Target, a YbhB/YbcL family Raf kinase inhibitor-like protein from an unclassified Caballeronia (possibly one domain of it): MTSADLRPNQPVQLALVFDQNDCKGGNRSPQLSWRGAPASTQSFAVTIFDPDAPGRGWWHWAVAGIPANVSQLPSNASASGVLRKMGAVESRNDFDIDGYAGPCPPPGKPHHYVITVYALNSSDLRLRQSSPSLMFEHEIRTTTIASAQLVVTYGR

Starting design, an 85-residue minibinder: GASEDEVHEFMLLHSKLVKKVDMGQEPDEKTVKKARKLAKKIKKEGPSSEESKEDLLFYLSVRGEEMMKDPEKYKEPYKIWLEAV

Predicted starting complex, target first:
């Protein structure tokens, strides 16, 4: 997995940072590209997860229902309507917002943000727009046949 | 029975309370009341479909495991969870 907007193991740029909770970013979801998915792939899912947050971690973004013939998401896909046009759905994230919310860790130690694309063996997930992130996690985990990751950081 | 929409809303509201606690913040009183009302309906009537029952059981299992590690931290979400099981 690669991105025009992200560099592996590098800080996230302000354009992608959350725009609320005293964070002053642009809240733009990143451009993502992937290749090499198994031929049996029926759909893709994309997640952004902060494992360093309290509790079980913090879901910033979960997308499912990306068609098998799609191998990239444009910058700002979450807000632009392109996901809806391709038939994809987005979770209610852990900020209680539909779709993407960028990094906004508490001041102090930087957090890691794990961006994952999943190749899934089903196109018929029991997910609907604004389903809880836990439901996305569950459906993705049970249908994944391959995945790829990109890890970035952000601190303030 | 509790509809798919009602089960879905319960999971969203309860998750919001859990995440407030994770942030070290007090849960919103309106959200607590609404989540508790749905928990009681779900307990009394059960989910109306097998699909929503499966979703609910998965949700409660994951949150139960999480909150049981520190029930004093998760006071209100934990109490609401108890009302739903």
């Amino acid at each position: 997995m690669t991105s025009a907007d992200l560099r592996p193991n590098q800080p996230v740029q302000l354009a992608l940072v959350f725009d609320q909770n005293d964070c002053k970013g642009g809240n733009r979801s990143p451009q993502l590209s992937w290749r090499g998915a198994p031929a049996s792939t029926q759909s893709f899912a994309v997640t952004i997860f902060d494992p360093d947050a309290p509790g079980r971690g913090w879901w910033h973004w979960a997308v499912a229902g990306i068609p098998a013939n799609v191998s990239q998401l444009p910058s700002n896909a979450s807000a632009s309507g392109v996901l809806r046009k391709m038939g994809a759905v987005e979770s209610r994230n852990d900020f209680d917002i539909d779709g993407y919310a960028g990094p906004c860790p508490p001041p102090g130690k930087p957090h890691h943000y794990v961006i994952t694309v999943y190749a899934l063996n089903s196109s018929d997930l029991r997910l609907r727009q604004s389903s809880p992130s836990l439901m996305f996690e569950h459906e993705i985990r049970t249908t994944t046949i391959a995945s790829a990751q990109l890890v970035v950081t952000y601190g303030r | 029975g509790a509809s798919e929409d009602e089960v879905h809303e319960f999971m969203l509201l309860h998750s919001k309370l859990v995440k407030k606690v994770d942030m070290g913040q007090e849960p919103d009183e309106k959200t607590v009341k609404k989540a508790r009302k749905l928990a009681k309906k779900i307990k009394k009537e059960g989910p109306s479909s097998e699909e929503s029952k499966e979703d609910l059981l998965f949700y409660l299992s994951v949150r139960g495991e999480e909150m049981m590690k520190d029930p004093e931290k998760y006071k209100e979400p934990y109490k609401i969870w108890l009302e739903a099981v």

The site consists mostly of target loops, carrying P54 to G57, R92, D94, D96, R126 and R128 to P132, along with strand residue W58 and a helical patch that includes L134, M135 and H138. The binder meets it with helices 1 and 3. All structures and binding effects described here are predicted by computation, and none is measured.

The first trial makes the edit D55S in binder helix 3, where the aspartate forms a salt bridge with target R126 and rests against M135. The prediction is essentially level, so the starting design remains the current lead. S55 only grazes M135. The lost bridge appears dispensable, although contacts also shift elsewhere.

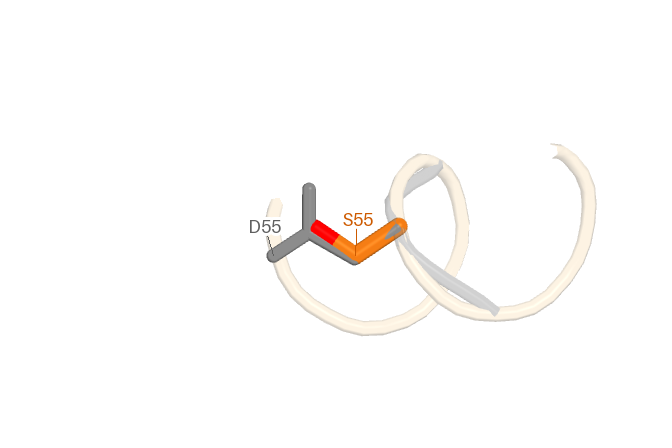
D55S, with the old binder laid onto the new pose; close-ups show old side chains in gray, new ones in orange and target residues in blue, though none is near enough here. Throughout, dashed lines are the polar contacts of just the one model drawn; some don't hold up in repeat predictions, and the text doesn't count them.

Trial 2 makes H8Q in helix 1. The histidine lies against target R128 and S131 and hydrogen-bonds to the S130 backbone. This edit comes out ahead in the prediction and becomes the current lead. Q8 hydrogen-bonds to R128 and S131 and contacts P132, suggesting that a flexible amide fits this polar loop better than a ring.

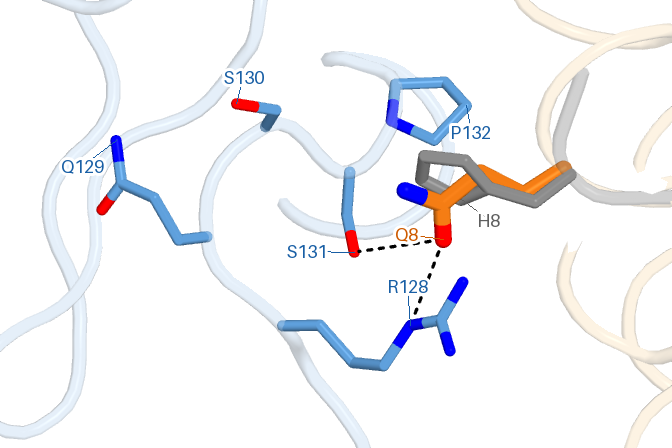
H8Q beside target residues R128 to P132.

Trial 3 combines S15T and L17A, at helix 1 positions with no stable target contact, with E51K in helix 3, where the glutamate leans on target R126. The prediction puts the combination ahead, and all three edits are carried forward. T15 brushes D94, A17 makes no lasting contact and K51 still leans on R126, while binder D55 loses its bridge to that arginine. These contacts do not explain the gain.

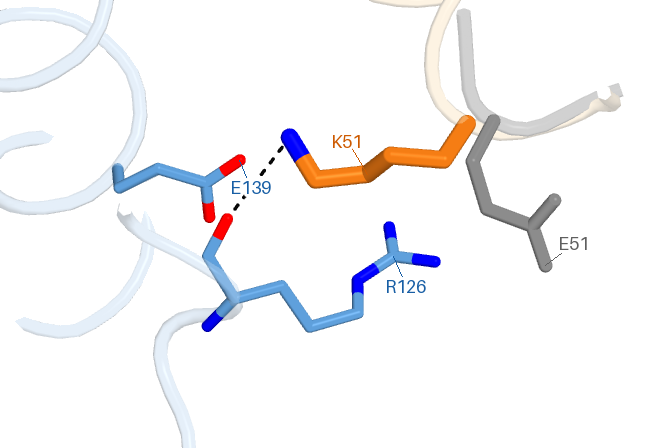
E51K with target R126 and E139.

Trial 4 changes helix 1 with M11Y, K19N and M23Y. M11 touches target M135, and M23 touches W58. K19 lies along W58, hydrogen-bonds to the G57 backbone and forms a salt bridge with D94. The variant comes out far behind in the prediction. Y11 meets P132 and L134, and Y23 spreads over P54, W58 and P106. N19 keeps W58 and bonds to the D94 backbone, but loses the salt bridge and the G57 bond, a plausible cost that cannot be separated from the tyrosines' effects.

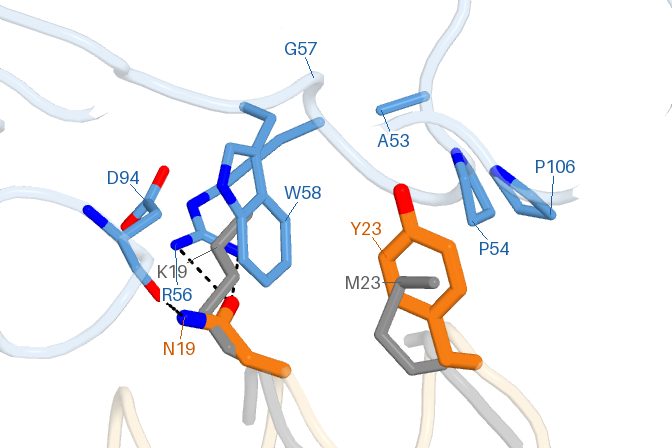
K19N and M23Y near target P54, G57, W58, D94 and P106.

Trial 5 pairs Q8F with L12N. In the current lead, Q8 hydrogen-bonds to target S131, and L12 sits against R92 and P132. The pair falls behind in the prediction. F8 rests on R128 and S130, while N12 keeps R92 and bonds to the S130 backbone. Losing either the S131 bond or the nonpolar cover on P132 could be responsible.

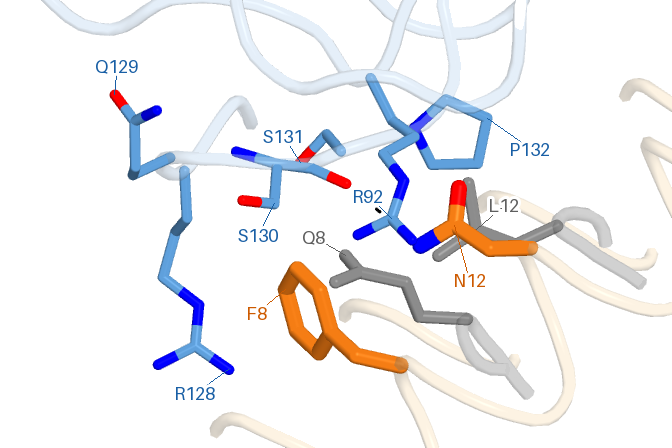
Q8F and L12N with target R92 and R128 to P132.

Trial 6 introduces K19H, D22N and F58S. K19 engages target G57, W58 and D94, D22 touches P54, and F58 in helix 3 covers L134, M135 and H138. Here the prediction comes out far behind. No reliable pose emerges, so the new contacts are unknown. Removing a salt bridge and a large hydrophobic contact together may weaken the predicted hold of both helices.

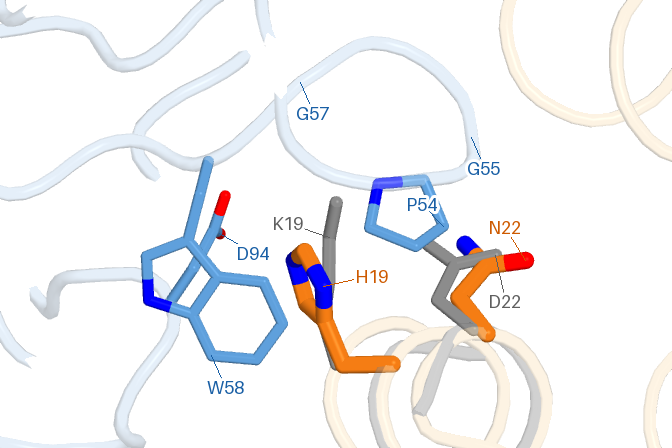
K19H and D22N laid onto the earlier design's pose, near target P54, G57, W58 and D94.

Trial 7 makes E4D, R63Q and E66D. E4 in helix 1 grazes target R128, while in helix 3, R63 sits near the like-charged R56 and E66 lies against it. The set lands far behind in the prediction. D4 makes a backbone hydrogen bond with R128, Q63 bonds to R56 and touches L134, and D66 forms a salt bridge with R56. These favorable-looking contacts leave the drop unexplained, though binder D5 does lose its bridge to R128.

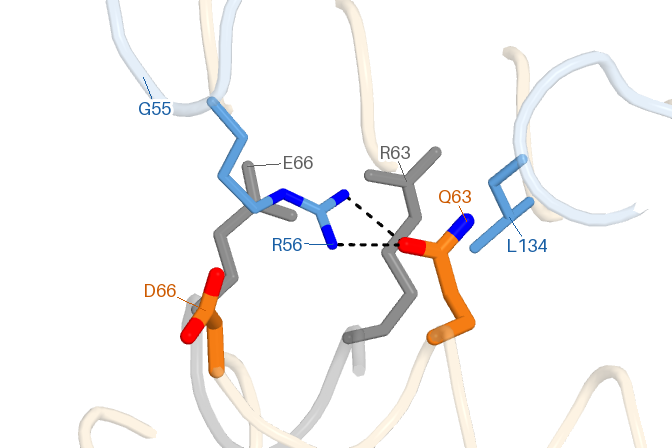
R63Q and E66D with target G55, R56 and L134.

Trial 8 combines Q8E and V62N, replacing the glutamine bonded to target S131 and a helix 3 valine that touches R56 and L134. The prediction comes out about even, and the current lead stays. E8 preserves the S131 bond, and N62 keeps L134 while adding a backbone hydrogen bond with R56. Both positions seem to tolerate these polar residues, unless their effects cancel.

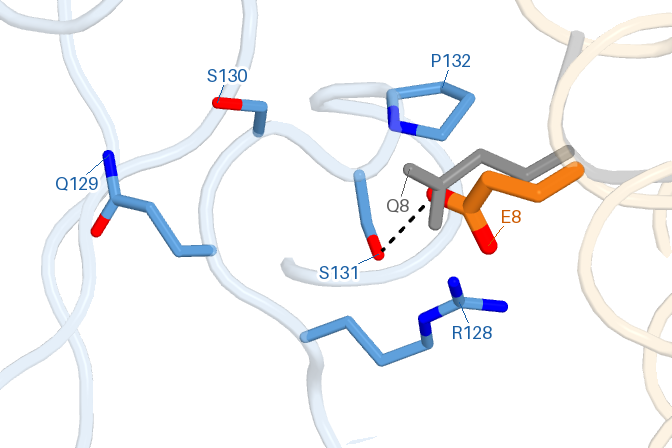
Q8E beside target residues R128 to P132.

In trial 9 the edits are K51R and R63H. K51 rests on target R126, and R63 is close to R56. The prediction places this variant far behind. R51 contacts R128 and brings its positive charge near both R126 and R128, while H63 only skims R56 and L134. Repulsion among the arginines is a possible cause, but neither edit is tested alone.

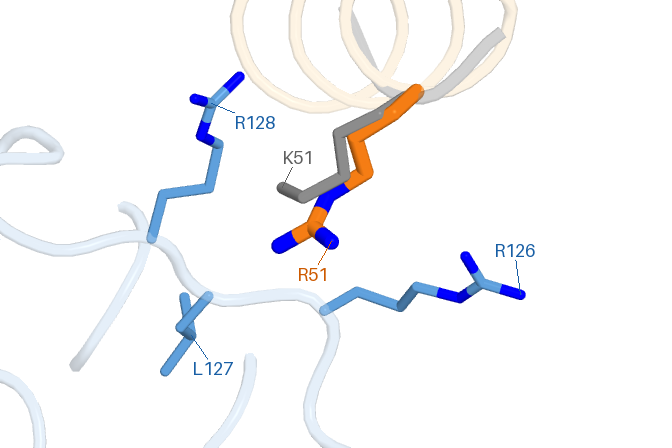
K51R with target R126, L127 and R128, the old binder laid onto the new pose.

Trial 10 makes the single edit E66R, at the glutamate lying against target R56. It comes out far behind in the prediction. R66 still touches R56, but now sets positive charge against positive charge, the likely reason for the drop. Binder F58 also loses contact with L134.

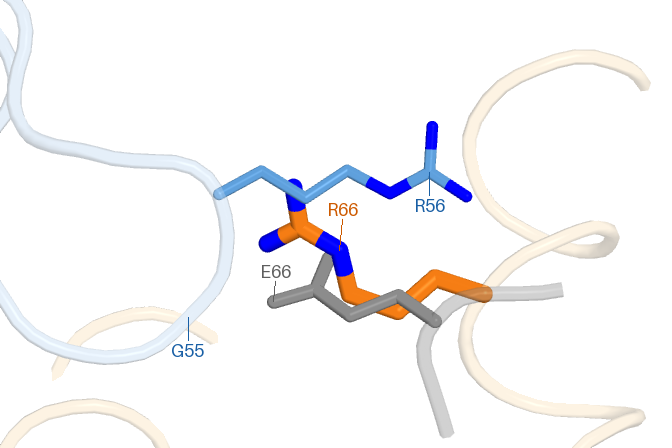
E66R with target G55 and R56.

Trial 11 makes K16N in helix 1, where the lysine lies against target D96 and forms a salt bridge with it. The edit leaves the design far behind in the prediction. N16 scarcely reaches D96, and the binder's D5 and Q8 lose their links to R128 and S131. Since only one residue changes, the lysine's charge and reach probably help hold the helix in place.

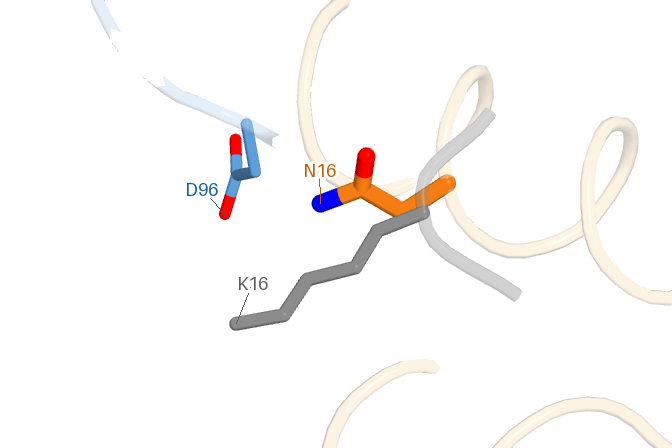
K16N with target D96.

Trial 12 pairs K16L, at the same partner of target D96, with R63K, beside target R56. In the prediction, the pair comes out behind. L16 stays against D96 but cannot form a salt bridge, and K63 just brushes L134. The result is consistent with a need for positive charge at position 16, although R63K may contribute.

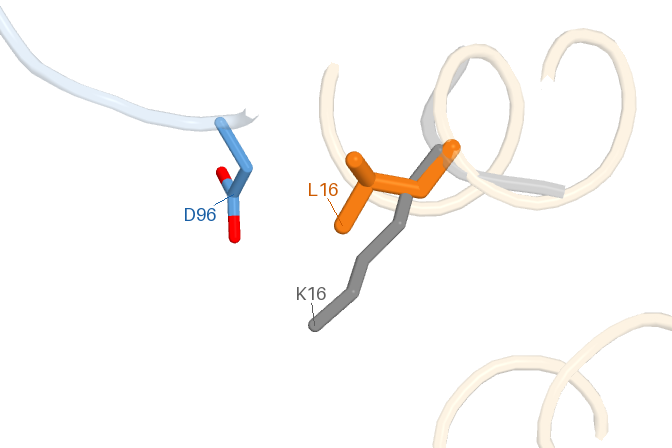
K16L with target D96.

Trial 13 makes D5G and Y59E. D5 in helix 1 forms a salt bridge with target R128, and Y59 in helix 3 rests on L134. The variant comes out far behind in the prediction and yields no dependable pose. Glycine removes the bridge and may loosen the helix, while glutamate would put a charge against a hydrophobic patch. Either could be responsible.

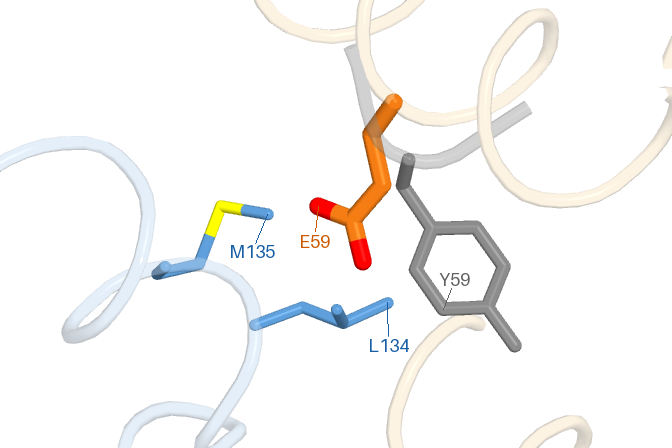
Y59E laid onto the earlier design's pose, with target L134 and M135.

Trial 14 combines L12W, K19Y and R63Q. L12 touches target R92 and P132, K19 engages G57, W58 and D94, and R63 neighbors R56. Together they fall far behind in the prediction. The binder shifts position, with W12 meeting R92, D94 and D96, Y19 hydrogen-bonding to D94 and Q63 touching L134. The bulky rings may displace helix 1, which loses its salt bridges to D94 and R128.

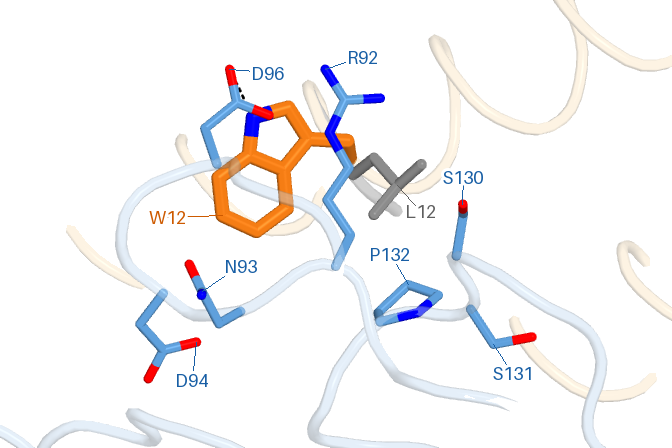
L12W among target R92, D94, D96 and S130 to P132.

Trial 15 makes H14F and V62S. H14 in helix 1 has no stable target contact, and V62 lies against target R56 and L134. The pair comes out ahead in the prediction and becomes the current lead. F14 also makes no lasting contact, whereas S62 hydrogen-bonds to R56. Nearby, binder E66 gains a salt bridge with R56 and R63 settles against L134. The small hydroxyl side chain may let this region fit more closely, though an indirect effect of F14 cannot be excluded.

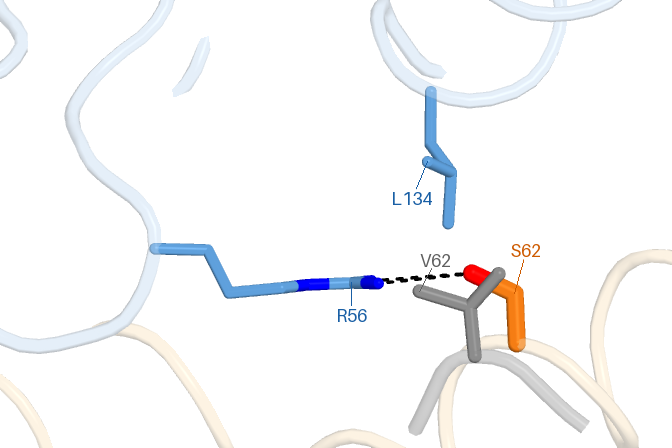
V62S with target R56 and L134.

Trial 16 introduces L12S, S62M and R63W. L12 contacts target R92 and P132, S62 bonds to R56, and R63 touches L134 near R56. The prediction puts this set behind. S12 only grazes R92, S130 and P132, while M62 and W63 both lie against R56 and L134. The added bulk apparently fails to make up for the lost leucine packing and serine hydrogen bond.

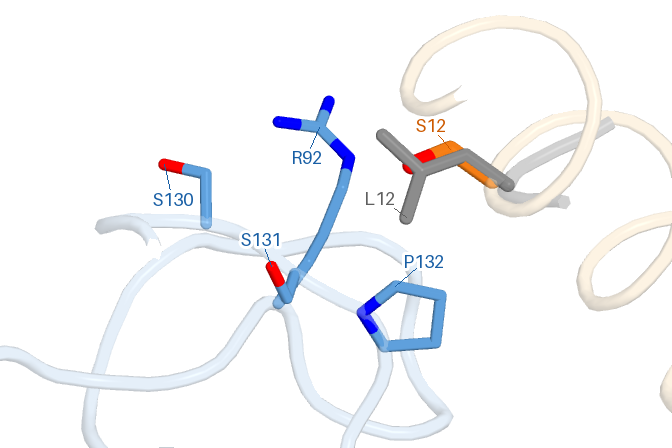
L12S with target R92 and S130 to P132.

The best design overall is that of trial 15, carrying H8Q, H14F, S15T, L17A, E51K and V62S. It comes out far ahead of the start in the prediction, with a confidently modelled interface.

Final design: GASEDEVQEFMLLFTKAVKKVDMGQEPDEKTVKKARKLAKKIKKEGPSSEKSKEDLLFYLSSRGEEMMKDPEKYKEPYKIWLEAV

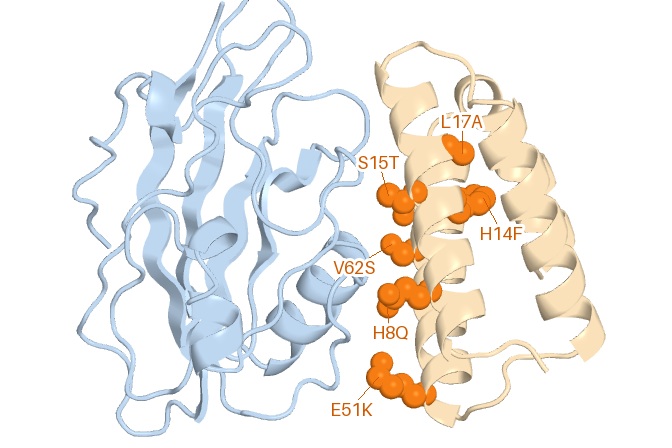
The final complex, with the target in pale blue, the binder in pale orange and side chains that differ from the start as orange spheres.

On binder helix 1, the predictions favor lysines at 16 and 19 facing target D96 and D94, a hydrogen-bonding residue such as glutamine at 8 for S131, and a medium-sized hydrophobic residue at 12 against R92 and P132. D5 pairs with R128, while M11 and M23 cover M135 and W58. On helix 3, they favor aromatics at 58 and 59 over L134 and M135, with a small polar residue at 62 and glutamate at 66 facing R56. The salt bridge from position 55 appears optional.

Single edits support glutamine at 8 and argue strongly against asparagine at 16 and arginine at 66. The other preferences rest on combined edits and modelled contacts. With that caution, the predictions disfavor rings at 12 and 19, arginine at 51 and replacement of R63, which accompanies a setback each time despite that residue's closeness to target R56.